# A minibinder against the minor capsid protein

The starting design is a helical minibinder of 66 residues that meets a minor capsid protein mainly through its second helix. All structures and binding outcomes here are computed predictions, not measurements.

Target sequence: MNMLTDSEVKNLINSLKNCQKEIPNEIPLIGKIKDDTPVIDFKYHIQYKLHRYRNPIDDSRFSLHIRFKDSNEHLIRVDINNGTHLNPDRVKIPQNHMHIYHYDPDLSKDAVAVPLPDEISDLSSLFSVLTDFLIYTNTSAH

Starting binder: NSLKSLSPEQQAALRAEMMEYMQEYLQNGGRFPPDFDPIEYRDLKDMLRKYMGPDAADMFDEFMNQ

Computed backbone of the complex, before any changes:
């Protein structure tokens, strides 16, 4: 796959994306959430999957990502209460952080984390973060 | 933190998650599937270590990397 520049990635994150199915409406009080919703960007003709994950035991530990359907590479991911992250510059990033696609042949895919943007602020549940995440990534729920 | 601190439903969920990974690994010919998410795998290993001890987590990890 051709690498994406940081400018291209920023354009993809901000580009209008449409969920092609309703995001699953199961609301378990506790327990695992693990699902994909197909997403399409009609401008760039890119198919994605929106992935929701919640820890089967600790419902405060969860992540959301949008990944490329064909390569399974993550365009953008947020991790909530799922451990600190050590960046390549040896700076430790707090648990609540974000990964954005960055091509580097010498690093693993998710080698770099950044702080959550201010727009993703209500961390009380996967569902509240999902609302902020969809807005942040310009993703229209079905 | 021990397995005892989990409700019976949580204990079952942890065991089911472990079994799901093991079965998917076997169904995929002893390889991880193309959409494998290493963050979720690490999260499972962390839970196994926390609630079932490091030996259980290491045994699981050894199975999944054979």
């Amino acid at each position: 796959m051709n690498m994406l520049t940081d400018s291209e990635v920023k354009n993809l994150i901000n580009s209008l994306k449409n969920c092609q199915k309703e995001i699953p409406n199961e609301i378990p009080l506790i327990g695992k959430i693990k699902d994909d919703t197909p997403v399409i960007d009609f401008k760039y003709h890119i198919q994605y999957k929106l992935h929701r994950y919640r820890n089967p035991i600790d419902d405060s530990r969860f992540s959301l990502h949008i990944r490329f359907k064909d390569s399974n590479e993550h365009l953008i991911r947020v991790d909530i209460n799922n451990g600190t992250h050590l960046n390549p510059d040896r700076v430790k990033i707090p648990q609540n952080h974000m990964h954005i696609y960055h091509y580097d042949p010498d690093l693993s895919k998710d080698a770099v984390a950044v702080p959550l943007p201010d727009e993703i602020s209500d961390l009380s549940s996967l569902f509240s973060v999902l609302t902020d995440f969809l807005i942040y990534t310009n993703t229209s729920a079905h | 933190n021990s397995l005892k601190s989990l409700s019976p439903e949580q204990q079952a969920a942890l065991r089911a998650e472990m079994m799901e990974y093991m079965q998917e690994y076997l169904q995929n010919g002893g390889r991880f599937p193309p959409d494998f998410d290493p963050i979720e795998y690490r999260d499972l290993k962390d839970m196994l270590r926390k609630y079932m001890g490091p030996d259980a987590a290491d045994m699981f990890d050894e199975f999944m990397n054979q």

On binder helix 2, Ile39 rests against target Arg77, Glu40 pairs with target Lys34, and Asp43 engages target Tyr53, Asn55 and Arg61. Binder Leu6, Gln10, Leu14, Met47 and Tyr51 gather around target Ile57, while Glu17 and Glu20 on binder helix 1 pair with target Lys32. Each trial mutates the working design, the best binder so far.

## Helix 2 and the loop before it

In trial 1, with Gln27Asp and Ile39Tyr, the binder ends up with better predicted binding. Position 27 has no steady target contact either way. Tyr39 trades target Arg77 for target Tyr53, Phe62, Ser63, Asp79 and Asn82, and hydrogen-bonds to the target backbone at Phe62 and Ile80. A ring with a polar tip probably explains the gain. Both mutations carry forward.

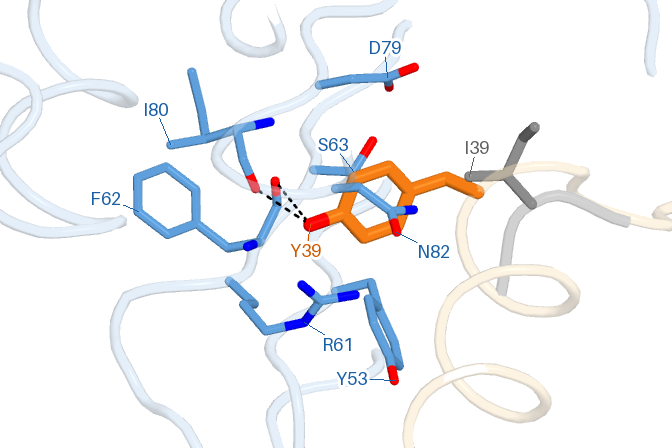
Ile39Tyr, with the old side chain gray, the new one orange, and target residues including Tyr53, Phe62 and Ile80 blue. These views use one predicted model apiece and draw its polar contacts as dashes; only those that persist from model to model count as bonds in the text.

Given Tyr21Gln, Asp37Leu, Tyr39Gln and Glu40Asp in trial 2, the binder is predicted to bind far less readily. The tyrosine network is removed and the acid that reached target Lys34 is shortened, but no reliable pose emerges to show which matters. None is kept.

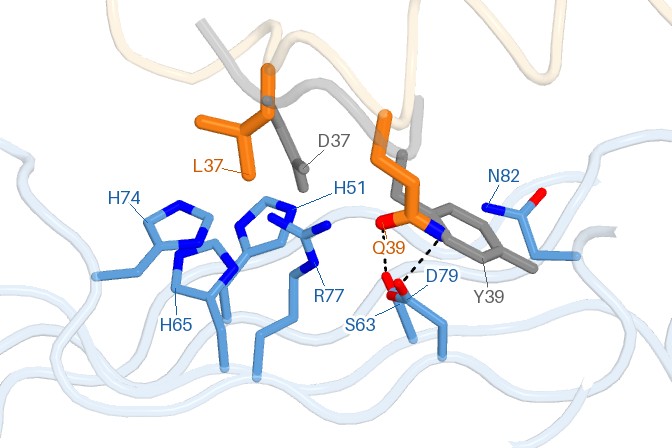
Tyr39Gln and Asp37Leu near target His74, Arg77 and Asp79.

In terms of predicted binding, trial 3's Glu40His, Arg42Asp, Asp46Arg and Met47Glu make the binder far inferior to the working design. His40 loses the salt bridge to target Lys34, and Arg46 puts a positive charge beside target Arg61, formerly Asp46's partner. Glu47 pairs with that arginine instead, apparently without compensating. The set is dropped.

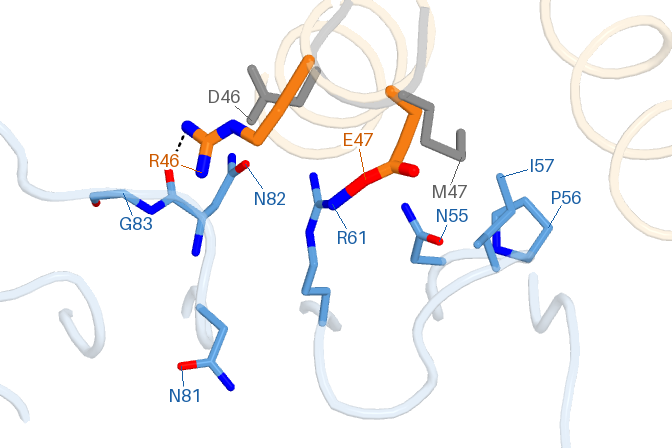
Met47Glu and Asp46Arg near target Ile57, Arg61 and Asn82.

As for Pro38Tyr, Tyr39Val and Arg42Lys in trial 4, predicted binding ends up worse. Tyr38 loses touch with target Asp110, and Lys42 loses the hydrogen bond to target Asn82. Val39 falls back on target Arg77, like the original isoleucine, and seems too short to replace the ring. The working design stands.

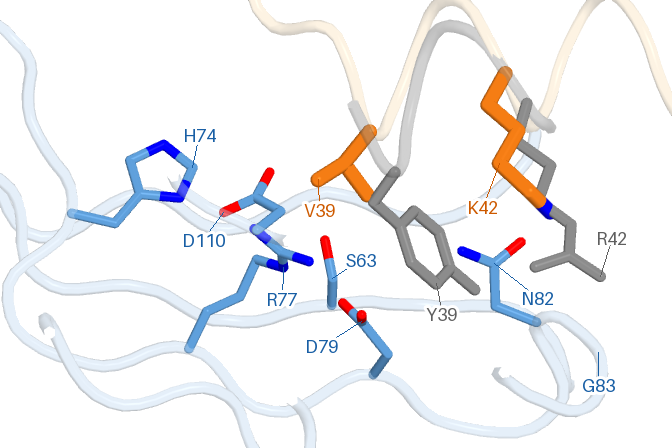
Tyr39Val and Arg42Lys near target Arg77 and Asn82.

Carrying Glu20Asp, Tyr39Phe, Arg42Gln and Asp43Asn in trial 5, the binder is expected to bind much less readily. Phe39 preserves the ring contacts but lacks the hydroxyl's hydrogen bonds. Asp20 loses salt bridges to target Lys32 and Lys34, Asn43 loses one to target Arg61, and Gln42 only grazes target Asn82. Shape alone appears insufficient, and all four are discarded.

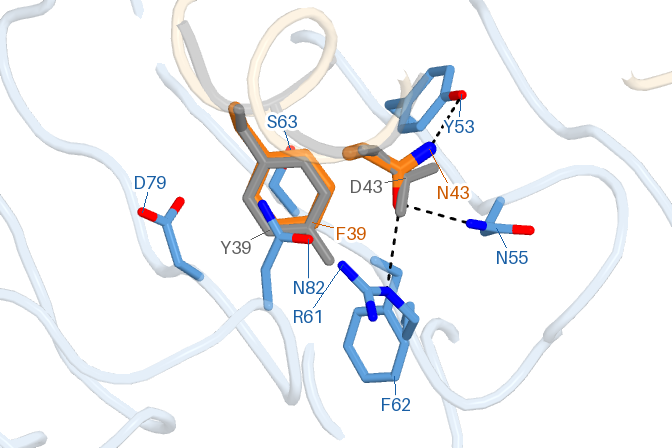
Tyr39Phe and Asp43Asn near target Tyr53, Arg61 and Phe62.

Trial 6's Tyr39Arg, Arg42Leu and Met47Gln leave modelled binding far below the working design's. Arg39 reaches target Asp110, but abandons the tyrosine's contacts and sits near the like charge of target Arg77. Leu42 lets go of target Asn82, and Gln47 of target Pro56. Nothing carries forward.

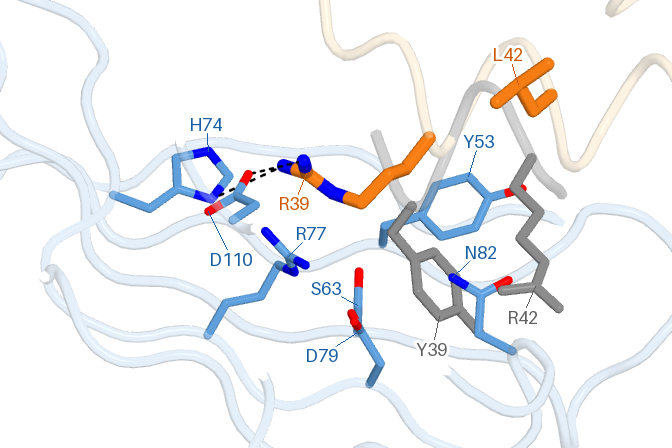
Tyr39Arg and Arg42Leu near target Arg77, Asn82 and Asp110.

With Glu20Met, Tyr39His, Asp43Val and Met47Ser in trial 7, predicted binding ends up far worse. The binder cannot be placed reliably, plausibly because two salt-bridging acids disappear along with the tyrosine. The set is rejected.

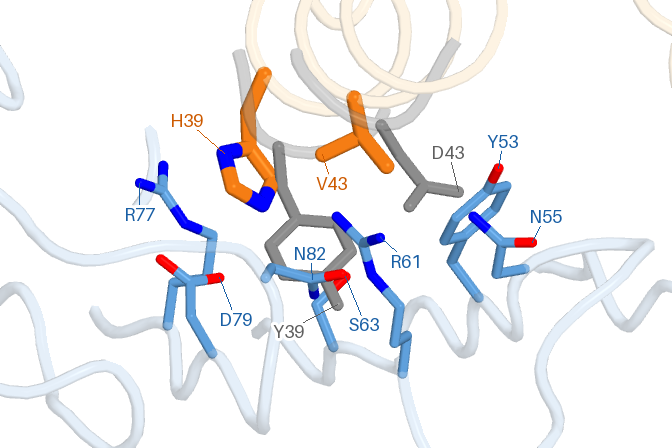
Tyr39His and Asp43Val near target Tyr53, Asn55 and Arg61.

Trial 8 brings Asp37Tyr, Pro38His, Tyr39Lys and Arg42Lys; the binder is now predicted to bind far less readily. Tyr37 gains contact with target His74 and a hydrogen bond to target Arg77. However, Lys39 retains only target Asn82, and binder positions 38 and 42 disengage. These losses seem to dominate, and none of the mutations stays.

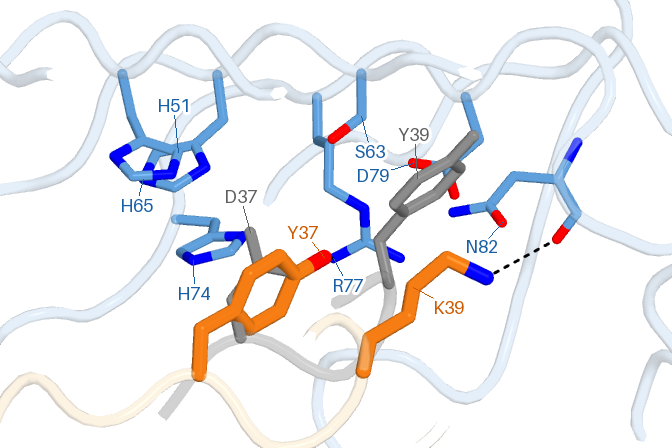
Tyr39Lys and Asp37Tyr near target His74, Arg77 and Asn82.

For predicted binding, trial 9's Phe36Tyr and Met47Ile make the binder inferior to the working design. Either ring at 36 merely brushes target His74. Ile47 keeps target Ile57 but exchanges target Asn55 and Pro56 for Arg61, perhaps fitting that loop less well. Both are dropped.

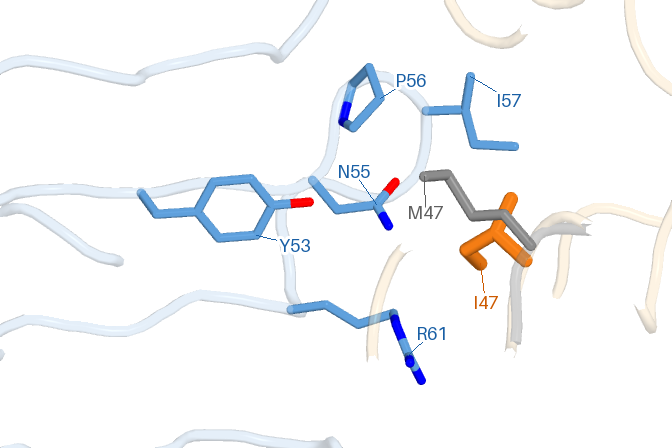
Met47Ile near target Asn55, Pro56, Ile57 and Arg61.

As for Asp37Arg and Glu40Leu in trial 10, computed binding ends up far worse, with no dependable pose. Leucine cannot reproduce Glu40's bonds to target Lys34 and His51, and Arg37 might be repelled by target Arg77. Neither is kept.

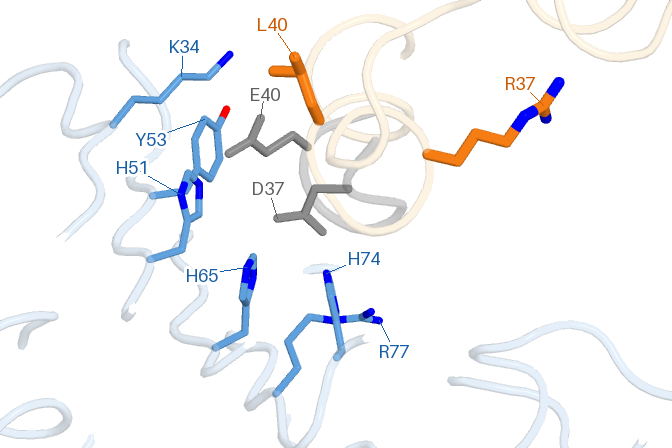
Asp37Arg and Glu40Leu, laid onto the earlier design's pose, near target Lys34, His51 and Arg77.

## Both helices and the target's Asn55 to Ile57 loop

Given Asn1Ser, Gln10Lys and Glu17Ala in trial 11, the binder is predicted to bind more readily. Lys10 stays against target Ile57 and adds a hydrogen bond to its backbone. Ala17 gives up a salt bridge with target Lys32 to nestle against that residue and target Pro56, suggesting that a small side chain fits here. Position 1 remains out of contact. All three join the working design.

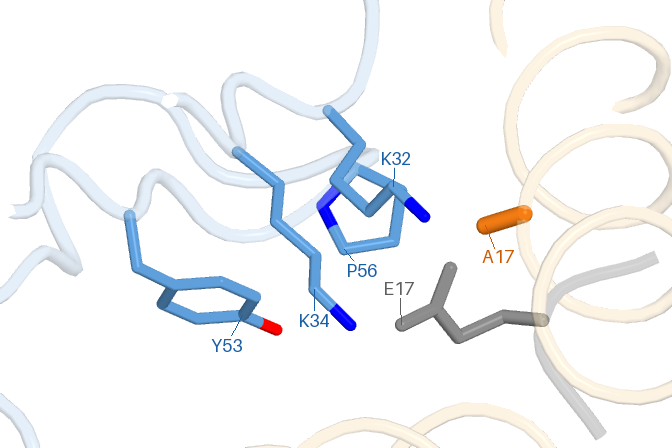
Glu17Ala near target Lys32 and Pro56.

Trial 12's Asp37Ser, Tyr39Arg and Asp43Ile make predicted binding far inferior to the working design's. The pose is uncertain, but the ring that lay against target Asp79 and Asn82 is gone, and isoleucine cannot supply Asp43's polar bonds to target Tyr53, Asn55 and Arg61. The set is discarded.

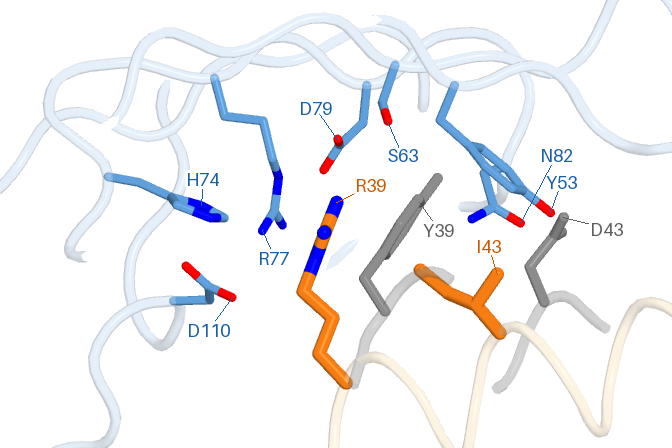
Tyr39Arg and Asp43Ile, laid onto the earlier design's pose, near target Tyr53, Arg77 and Asp79.

With Tyr25Val, Pro38Glu, Met47Asn and Asp55Glu in trial 13, predicted binding ends up better. Asn47 turns a simple contact with target Asn55 into a hydrogen bond, and binder Asp37 gains one to target His65. These may outweigh placing Glu38 near the like charge of target Asp110. Binder positions 25 and 55 make no lasting contact. All four carry forward, with no single one isolated as the cause.

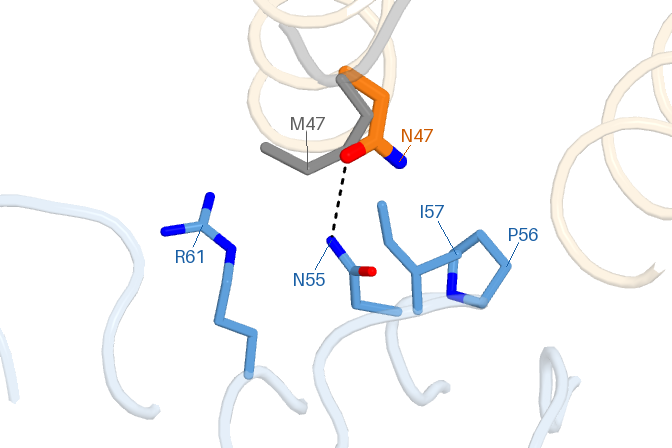
Met47Asn near target Asn55, Pro56 and Ile57.

Carrying Phe32Lys, Arg42Glu and Asn47Thr in trial 14, the binder is expected to bind about as before. Thr47 preserves the hydrogen bond to target Asn55 and touches target Ile57, while position 32 stays off the interface. Glu42 loses target Asn82, so that contact seems dispensable or offset. The working design is unchanged.

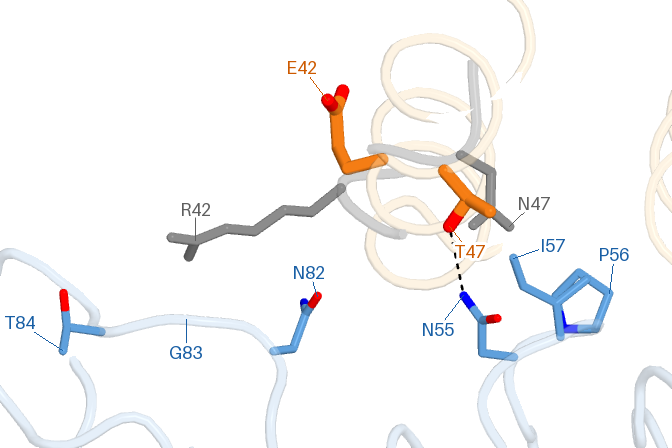
Asn47Thr and Arg42Glu near target Asn55, Ile57 and Asn82.

## Helix 1 and the surrounding positions

In terms of modelled binding, trial 15's Ser5Glu and Ala56Met leave the binder behind the working design. Neither position steadily touches the target before or after. Binder Glu24 loses its salt bridge to target Lys34 amid other shifts, but the contacts offer no clear explanation. Both are dropped.

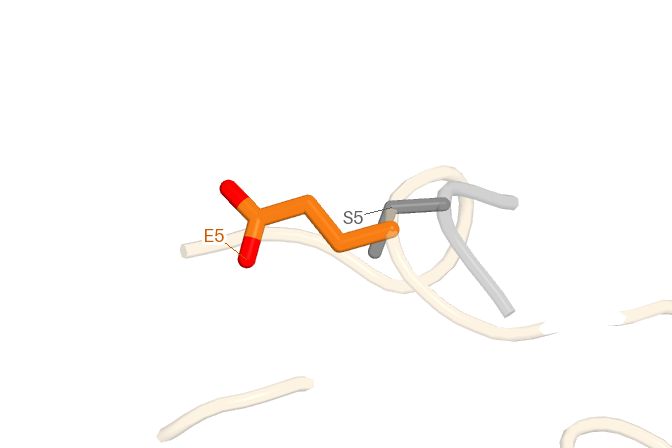
Ser5Glu, with no target residue close enough to draw.

As for Leu6Val, Glu24Arg, Tyr39His and Asp46Asn in trial 16, predicted binding ends up far worse. No trustworthy pose remains. Likely contributors are the loss of the tyrosine and of the acids facing target Lys34 and Arg61. None is kept.

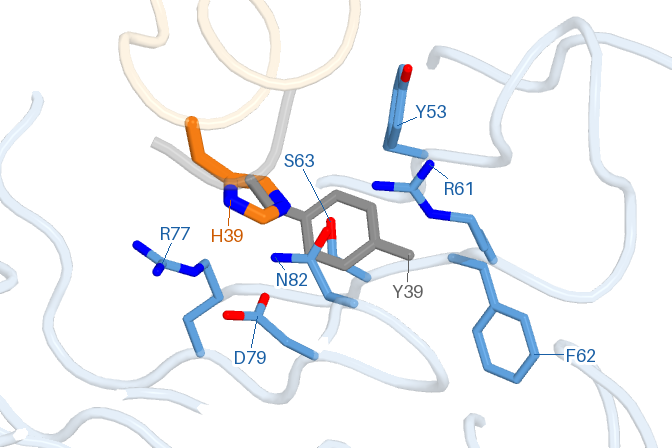
Tyr39His near target Tyr53, Phe62 and Asp79.

Trial 17 brings Ser2Lys, Leu3Phe and Phe32Lys; the binder is predicted to bind much as before. These loop positions have no steady target contact in either form, which probably explains their tolerance. The working design stands.

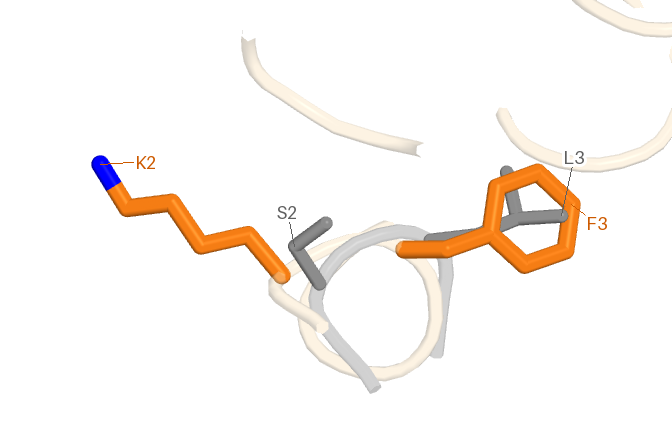
Ser2Lys and Leu3Phe, with no target residue close enough to draw.

Trial 18's Glu9Asp, Tyr21Lys, Glu24Asp and Phe36Leu make the binder far inferior in predicted binding. Lys21 replaces a ring lying against target Lys32 with a positive charge near target Lys34, while the shorter Asp24 no longer pairs with that lysine. Binder positions 9 and 36 lose only glancing contacts, so charge and reach are the likelier causes. The set is rejected.

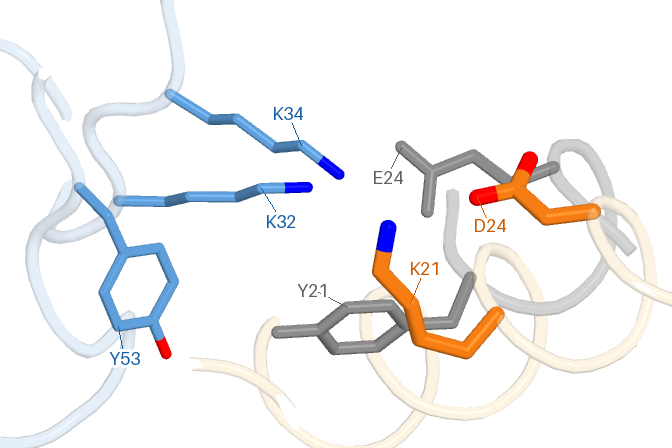
Tyr21Lys and Glu24Asp near target Lys32, Lys34 and Tyr53.

## The whole interface

The best design comes from trial 13, includes the mutations of trials 1 and 11, and is predicted to bind far better than the start, with a confidently modelled interface.

Final binder: SSLKSLSPEKQAALRAAMMEYMQEVLDNGGRFPPDFDEYEYRDLKDNLRKYMGPEAADMFDEFMNQ

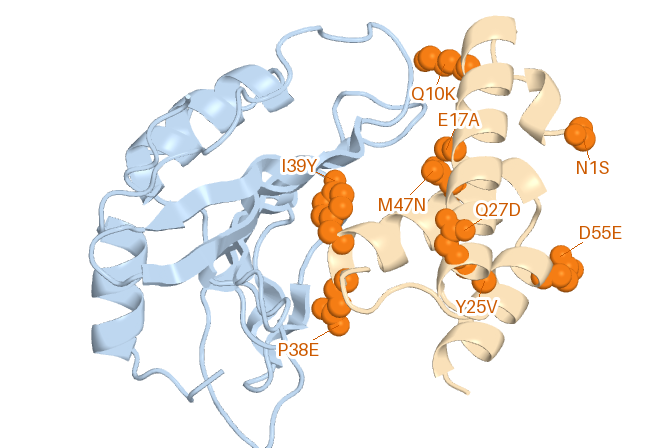
The final complex, target pale blue and binder pale orange, with side chains that differ from the start as orange spheres.

The predictions favor tyrosine at binder position 39, its ring against target Tyr53 and Phe62 and its hydroxyl bonded to the target backbone. Every variant replacing it fares worse, though always alongside other mutations. They also favor acids facing the target's positive charges: binder Glu20, Glu24 and Glu40 toward target Lys32 and Lys34, and binder Asp43 and Asp46 toward target Arg61.

Around the target's Asn55 to Ile57 loop, the favored binder has a small residue at 17 and hydrogen-bonding side chains at 10 and 47, with either asparagine or threonine serving at 47. Binder positions 2, 3, 32 and 42 appear more forgiving. The predictions argue against shortening or neutralizing the salt-bridging acids at 20, 24, 40, 43 and 46, and against placing positive charges beside target Lys34, Arg61 or Arg77.